# A minibinder against an Arcanobacterium YlxR domain

The target was a YlxR domain-containing protein from Arcanobacterium, possibly just one domain of it. Its site combined a hydrophobic helical patch with neighbouring strands and loops, and was rich in arginine throughout.

Target sequence: MNMAGFRDRIMVRTCIGCRDKACRNELLRVVACNDGTVYPDPQASMQGRGAWIHPCSKCVAQAVKTSQFARAFKRPIANTGAVVAYVSDFVRSAQLCANNPMKAGREPMGTR

The starting binder, 72 residues in four helices: PGLSAEEIFRRFMEFYRANREALGPEVDPAVERVARLFEQLRRRGEATVENLMRVMDEYLEDDTLENFREFQ

Predicted structure:
């Protein structure tokens, strides 16, 4: 494998909702706390074992329905409400920007 | 014959240093944790391949470990 292809792969993460691969910049990082609560980590700055998910209602709903947070974190998960709420707001904001494209062009996920 | 735990860790650190920018900032504290825990294992004479793999699996994300395996 050439070095350019390997570097591109290193930037790829697996969405725990749909299991498709995407660049980390297109995914939301999430982190679990010891109490089983999962938090959104849009800056990819929180310490701890993380997981990655498309910031869309379909992938979040699938991950909740099939217990993919618990699988990804290798521990029981009690509360995903903060992630669900964050993604709901993200989708709403993205919809507003798409309806007015002259104002679009900010809020990239996972950039640091 | 397989590699020693020390050699596996050395190769992991080589992978990390060579690819730090592409791995992203979230990997730095995880690598620091693994390095500290592996040193503790070495001091106690418990630096087996099994123990190193257990520590790496606990603190590194699956995609990072997959990329490390491909790097080798």
């Amino acid at each position: 494998m050439n070095m350019a292809g390997f570097r591109d792969r290193i930037m790829v993460r697996t969405c725990i909702g749909c299991r498709d691969k995407a660049c980390r910049n297109e995914l939301l990082r999430v982190v679990a706390c010891n109490d089983g609560t999962v938090y959104p980590d849009p800056q990819a700055s929180m310490q701890g074992r993380g997981a990655w998910i498309h910031p869309c209602s379909k992938c979040v709903a699938q991950a909740v329905k099939t217990s993919q947070f618990a699988r990804a974190f290798k521990r029981p998960i009690a509360n995903t409400g903060a992630v669900v709420a964050y993604v709901s707001d993200f989708v709403r904001s993205a919809q507003l920007c798409a309806n007015n494209p002259m104002k679009a062009g900010r809020e990239p996920m996972g950039t640091r | 014959p397989g590699l020693s735990a020390e050699e596996i860790f050395r190769r992991f650190m080589e992978f990390y240093r060579a690819n730090r920018e592409a791995l992203g900032p979230e990997v730095d504290p995880a690598v620091e944790r693994v390095a500290r825990l592996f040193e503790q294992l070495r001091r106690r004479g418990e630096a087996t391949v099994e123990n190193l793999m257990r520590v790496m699996d606990e603190y590194l994300e699956d995609d990072t470990l997959e990329n490390f395996r491909e790097f080798q």

No binding was measured here, and all structures and outcomes are computed predictions. Each trial made one or more swaps in the best binder so far, called the parent sequence, and swaps were carried forward only if they improved on it.

## The target's helix and basic face

In trial 1, the predicted verdict on Ala22→Pro/Glu66→Phe was reduced binding. In helix 1, Ala22 had rested against target Ile10, whereas proline lay against target Arg7. In helix 4, Glu66 had grazed target Lys21, and phenylalanine found no lasting partner. Binder Leu23 and Glu26 also lost their bonds to target Arg13, which paired with binder Asp28 and Glu61 instead. Proline may have strained the helix, but neither swap was tested alone.

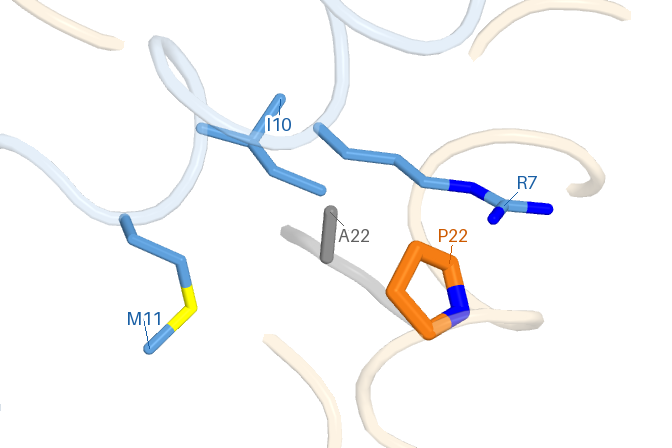
Ala22→Pro near target Arg7, Ile10 and Met11, with the old side chain gray, the new one orange and target residues blue. Only one of the repeated predictions is pictured each time, with dashes for its possible hydrogen bonds; only those that persist from model to model count as bonds in the text.

In trial 2, the Glu58→Arg/Asp63→Glu variant was predicted to perform worse against the target than the parent sequence. Asp63 in helix 4 had packed against target Arg13 and hydrogen-bonded to target Thr14, including its backbone, while Glu58 in helix 3 had brushed target Arg49. The variant could not be placed reliably. A longer acid may have overshot Thr14, or the new arginine may have been repelled by the basic surface.

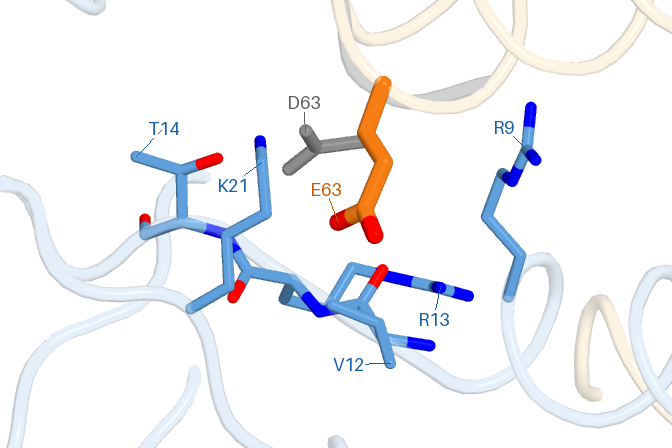
Asp63→Glu laid onto the earlier pose, near target Arg13, Thr14 and Lys21.

For trial 3, modelling suggested that Arg33→Gln did not affect recognition of the target. Arg33 in helix 2 had no stable partner, and glutamine only skimmed target Gln47. Removing this positive charge apparently offered little in this pose, and the swap was set aside.

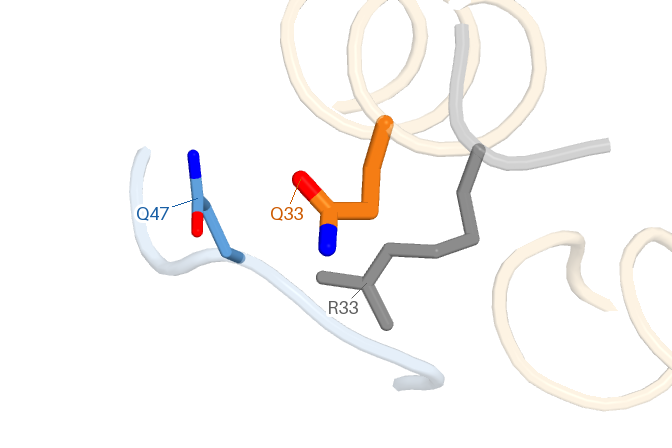
Arg33→Gln beside target Gln47.

## Around target Arg49 and Trp52

In trial 4, Glu21→Asp/Glu61→Trp in the binder was expected to lower affinity. Glu21 in helix 1 had made only glancing contact with target Arg7. Glu61, in the loop before helix 4, had formed a salt bridge with target Arg29 and hydrogen bonds to target Trp52 and the Gly50 backbone. No dependable pose emerged. Putting a bulky ring in that polar niche seems the likelier cause, although the swaps were not separated.

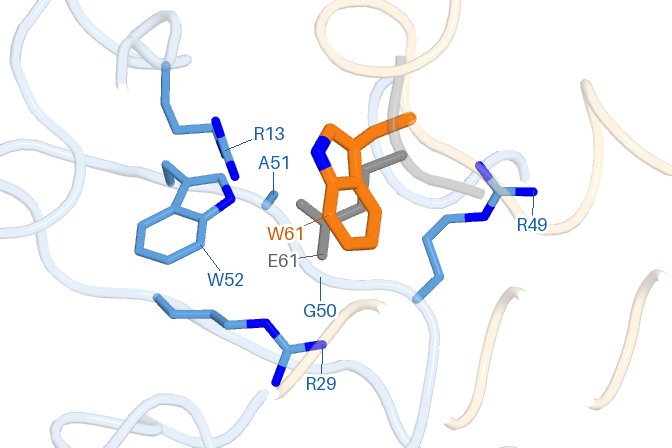
Glu61→Trp among target Arg29, Gly50 and Trp52.

With Glu58→Gln included in trial 5, the binder was predicted to track the parent sequence closely. Acid and amide alike sat at the fringe of target Arg49, suggesting that the negative charge at this position contributed little.

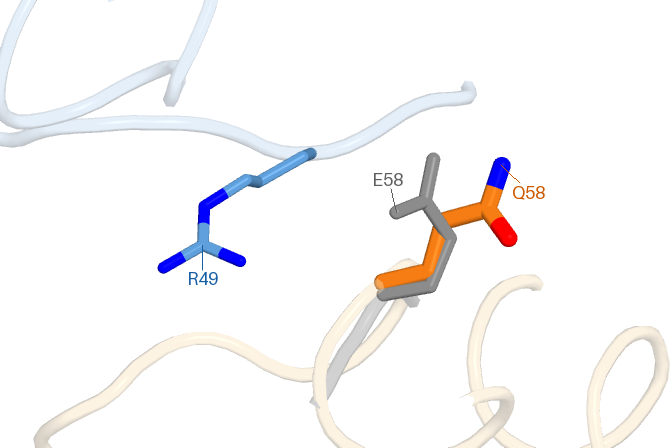
Glu58→Gln beside target Arg49.

In trial 6, the computed binding outcome for Arg33→Gln/Glu61→Asp, relative to the parent sequence, was a wash. Position 33 had no firm contact before or after. The shorter Asp61 still lay against target Gly50 and hydrogen-bonded to target Trp52, but gave up the Arg29 salt bridge and the Gly50 backbone bond. Binder Asp57 gained a salt bridge with target Arg49. A small acid at position 61 thus seemed sufficient.

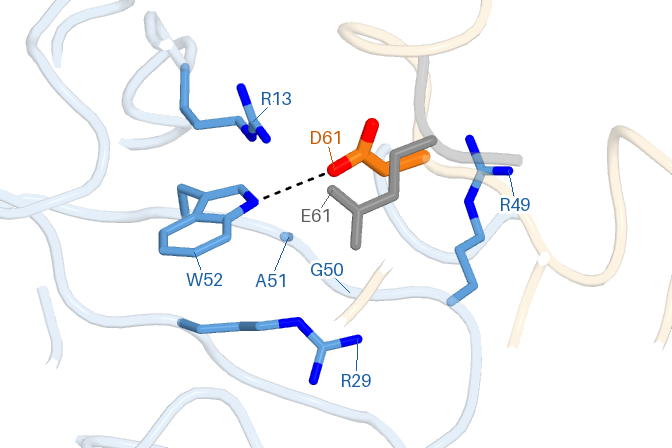
Glu61→Asp among target Arg29, Gly50 and Trp52.

## Helix 1 and the binder's loops

In trial 7, the predicted verdict on Leu23→Phe/Phe71→Met was unchanged binding. Phe23 in helix 1 preserved the packing against target Ile10 and the backbone hydrogen bond to target Arg13. Met71 in helix 4 met target Phe6, as the original ring had. Both positions appeared to accept another sizeable hydrophobic side chain.

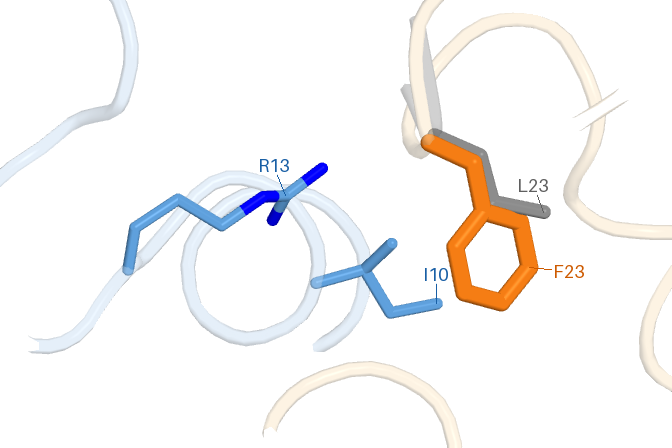
Leu23→Phe beside target Ile10 and Arg13.

In trial 8, the Gly24→Pro variant performed worse than the parent sequence in the predictions. This loop glycine had scarcely reached target Arg24, whereas proline packed against target Arg13, Arg24 and Trp52. Binder Leu23 and Glu26 lost their bonds to that Arg13, while binder Thr64 and Asn67 gained hydrogen bonds to it. Stiffening the loop may have cost more than the added packing returned.

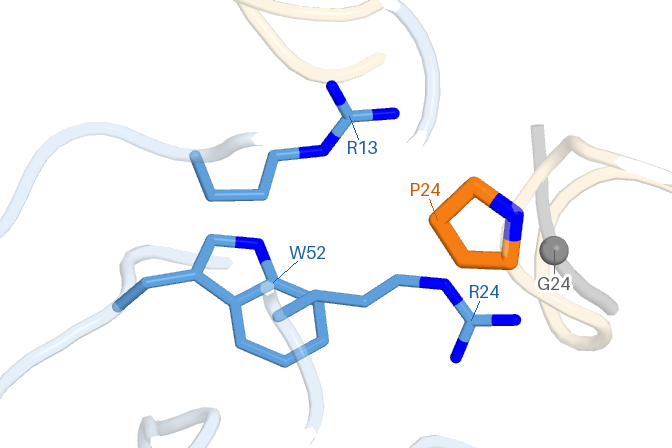
Gly24→Pro near target Arg13, Arg24 and Trp52.

For trial 9, modelling suggested that Glu61→Tyr severely hindered recognition. Glutamate had linked target Arg29, Gly50 and Trp52, but with tyrosine the binder had no convincing placement. This swap isolated position 61. Given the results with aspartate and tryptophan, the niche probably needs a compact carboxylate, whose shape and charge an aromatic ring cannot supply.

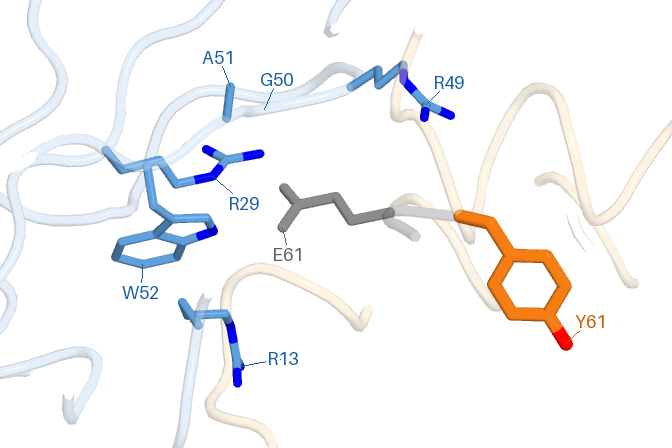
Glu61→Tyr laid onto the earlier pose, among target Arg29, Gly50 and Trp52.

In trial 10, Ala22→Val was expected to leave affinity intact. Valine kept alanine's contact with target Ile10 and also reached target Met11. Its poorer fit to a helical backbone may have offset that extra hydrophobic contact. The starting design remained the parent sequence.

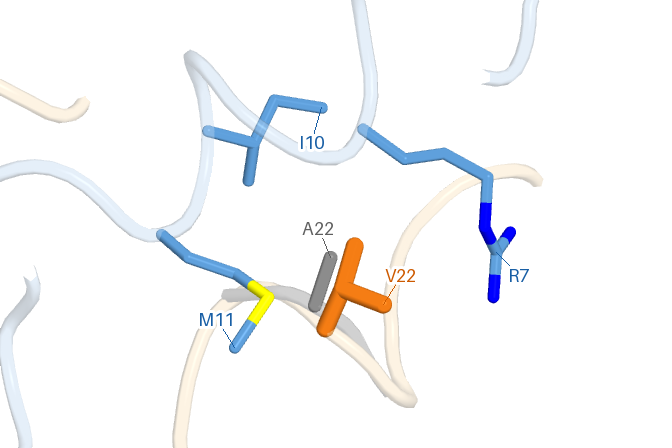
Ala22→Val near target Arg7, Ile10 and Met11.

## Helices 1 and 2 and the loop between them

With Ala30→Gly included in trial 11, the binder was predicted to outbind the parent sequence by a wide margin. Ala30 in helix 2 had no persistent target contact, and glycine merely brushed target Gly48, but the pose shifted. Binder Ala18 settled against target Phe6, binder Ala22 moved from target Ile10 to Phe6, and binder Glu21 met target Met3.

Losing the methyl group may have let the binder reseat, though the contacts at position 30 do not explain the gain. Binder Leu23 and Glu26 again lost their bonds to target Arg13, so those bonds were apparently dispensable. This variant became the parent sequence.

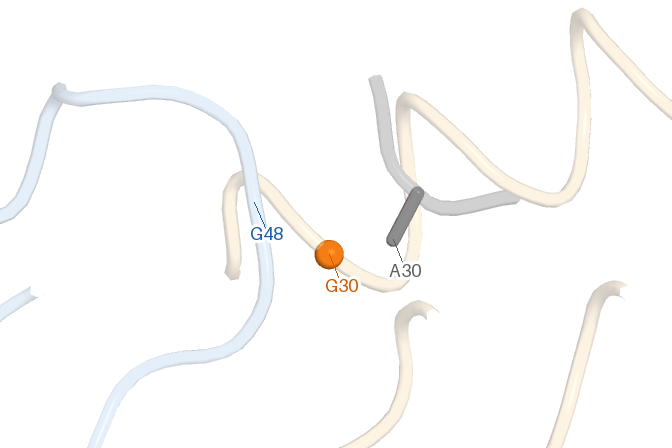
Ala30→Gly beside target Gly48.

In trial 12, the computed binding outcome for Phe15→Ala/Ala18→Val, against the new parent sequence, was a large loss. Both helix 1 residues had packed against target Phe6, and the variant had no trustworthy pose. Removing the ring may have left a hollow, or branched valine may have crowded a close fit. The paired swaps could not distinguish these possibilities.

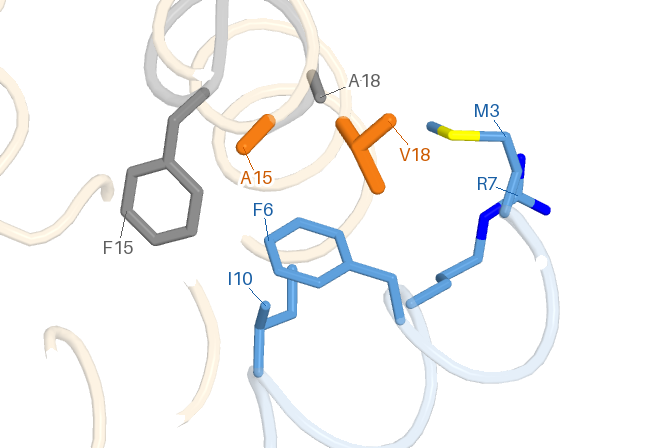
Phe15→Ala/Ala18→Val near target Met3, Phe6, Arg7 and Ile10.

In trial 13, the predicted verdict on Glu26→Ser/Asp28→Tyr was sharply reduced binding. In this loop, Glu26 had made a backbone hydrogen bond to target Arg24, and Asp28 a salt bridge with target Arg13. Serine instead lay against target Arg29 and Ala44, and tyrosine held on to nothing consistently. The pose shifted, undoing helix 1's newly gained contacts with target Met3 and Phe6. One or both acids probably helped position the binder on this basic surface.

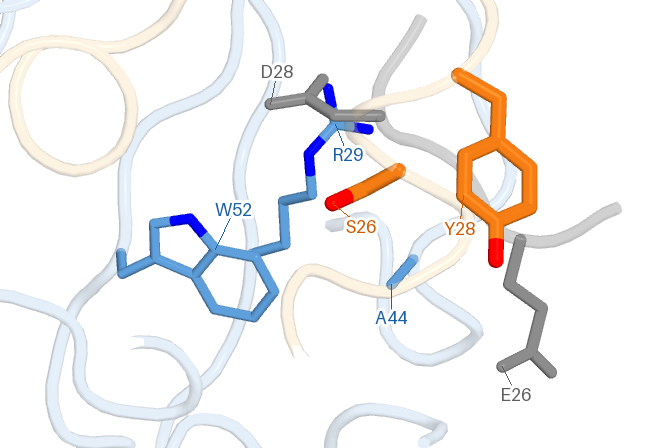
Glu26→Ser/Asp28→Tyr with the old binder laid onto the new pose, near target Arg29, Ala44 and Trp52.

## The target's Gly48 loop and the binder's helix 4

In trial 14, the Tyr59→Asp variant was predicted to perform on par with the parent sequence. Tyr59 in helix 3 had skirted target Gly48 and Arg49, and aspartate only grazed the latter. Simply placing an acid near an arginine brought no evident benefit.

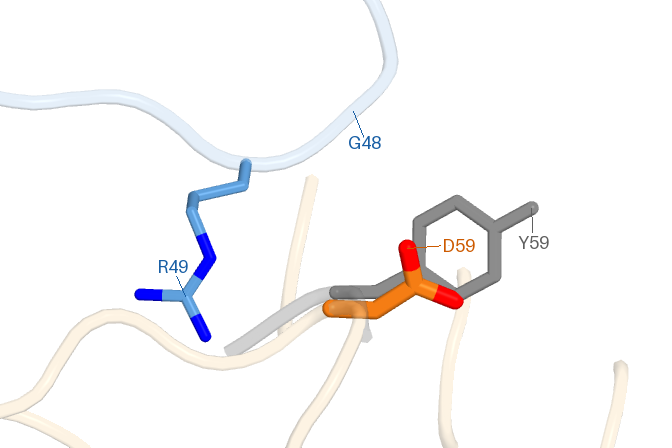
Tyr59→Asp beside target Gly48 and Arg49.

For trial 15, modelling suggested that Arg33→Gln/Thr64→Leu enhanced recognition. Arg33 had lightly touched target Gln47, whereas glutamine hydrogen-bonded to the backbone of target Gly48. Position 64 in helix 4 stayed at the edge of target Arg13. Binder Glu26 and Asp28 gained salt bridges with target Arg7 and Arg24 respectively, while binder Glu61 lost those with target Arg13 and Arg29.

The new hydrogen bond is a tempting explanation, but Arg33→Gln had been neutral in the earlier pose and was not isolated in this one. Credit belongs to the pair, and both swaps joined Gly30 in the parent sequence.

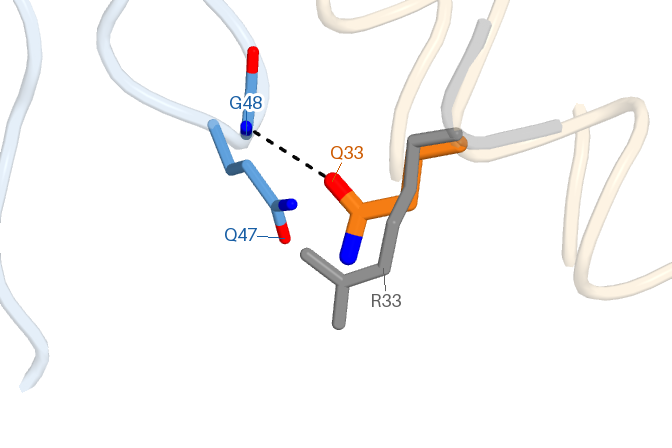
Arg33→Gln beside target Gln47 and Gly48.

In trial 16, Asn67→His was expected to lower affinity. Asn67 in helix 4 had nestled against target Ile10, but histidine made only marginal contact with target Arg9 and Ile10. Binder Phe71 also came away from target Phe6, and binder Ala22 from target Met3. The larger ring may have disturbed the fit along the hydrophobic patch.

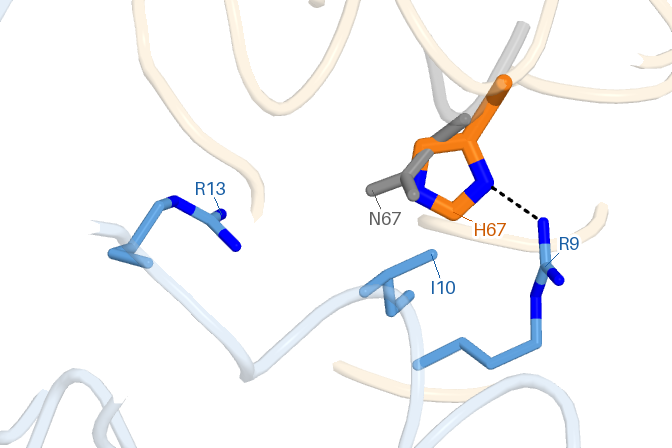
Asn67→His near target Arg9, Ile10 and Arg13.

With Tyr59→Asp/Glu61→Asp included in trial 17, the binder was predicted to stay level with the parent sequence. Position 59 remained peripheral to target Gly48 and Arg49. Position 61 traded its hydrogen bond to target Trp52 for a salt bridge with target Arg13, again suggesting that either acid could find a partner there. Neither swap was kept.

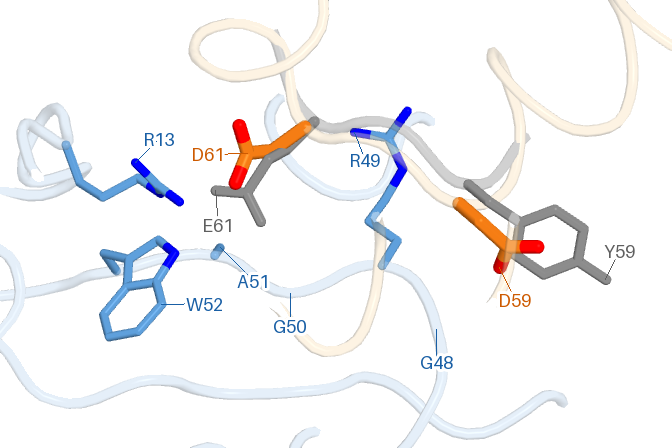
Tyr59→Asp/Glu61→Asp near target Arg13, Gly48, Arg49 and Trp52.

## The whole interface

The best design carried Ala30→Gly/Arg33→Gln/Thr64→Leu. It had a confidently modelled interface and was predicted to bind far better than the starting design.

Final sequence: PGLSAEEIFRRFMEFYRANREALGPEVDPGVEQVARLFEQLRRRGEATVENLMRVMDEYLEDDLLENFREFQ

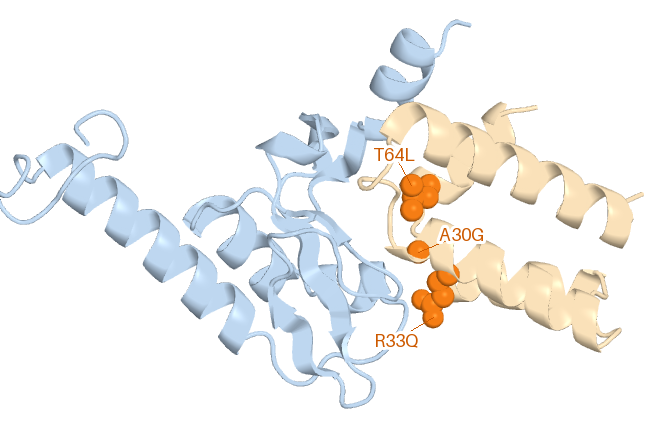
The final complex, with the target pale blue, the binder pale orange and side chains that differ from the start as orange spheres.

The predictions favored a close fit over the target's Met3, Phe6 and Ile10. The binder supplied it with small Ala18 and Ala22, larger hydrophobic residues at 23 and 71, and compact Asn67, with Phe15 best retained alongside Ala18. Against the target's basic residues, they favored keeping the binder's acids at 26, 28, 57, 63 and 70, though none was tested alone, and either glutamate or aspartate at 61. Glycine at 30 gave the clearest predicted gain, and Gln33 together with Leu64 added to it.

The predictions disfavored aromatic residues at binder position 61, proline at 24 and histidine at 67. They also disfavored the paired swaps that removed the acids at 26 and 28, altered Phe15 and Ala18, combined Pro22 with Phe66, or combined Arg58 with Glu63. Overall, they favored compact acids facing the target's arginines and snug packing on its helix over added bulk.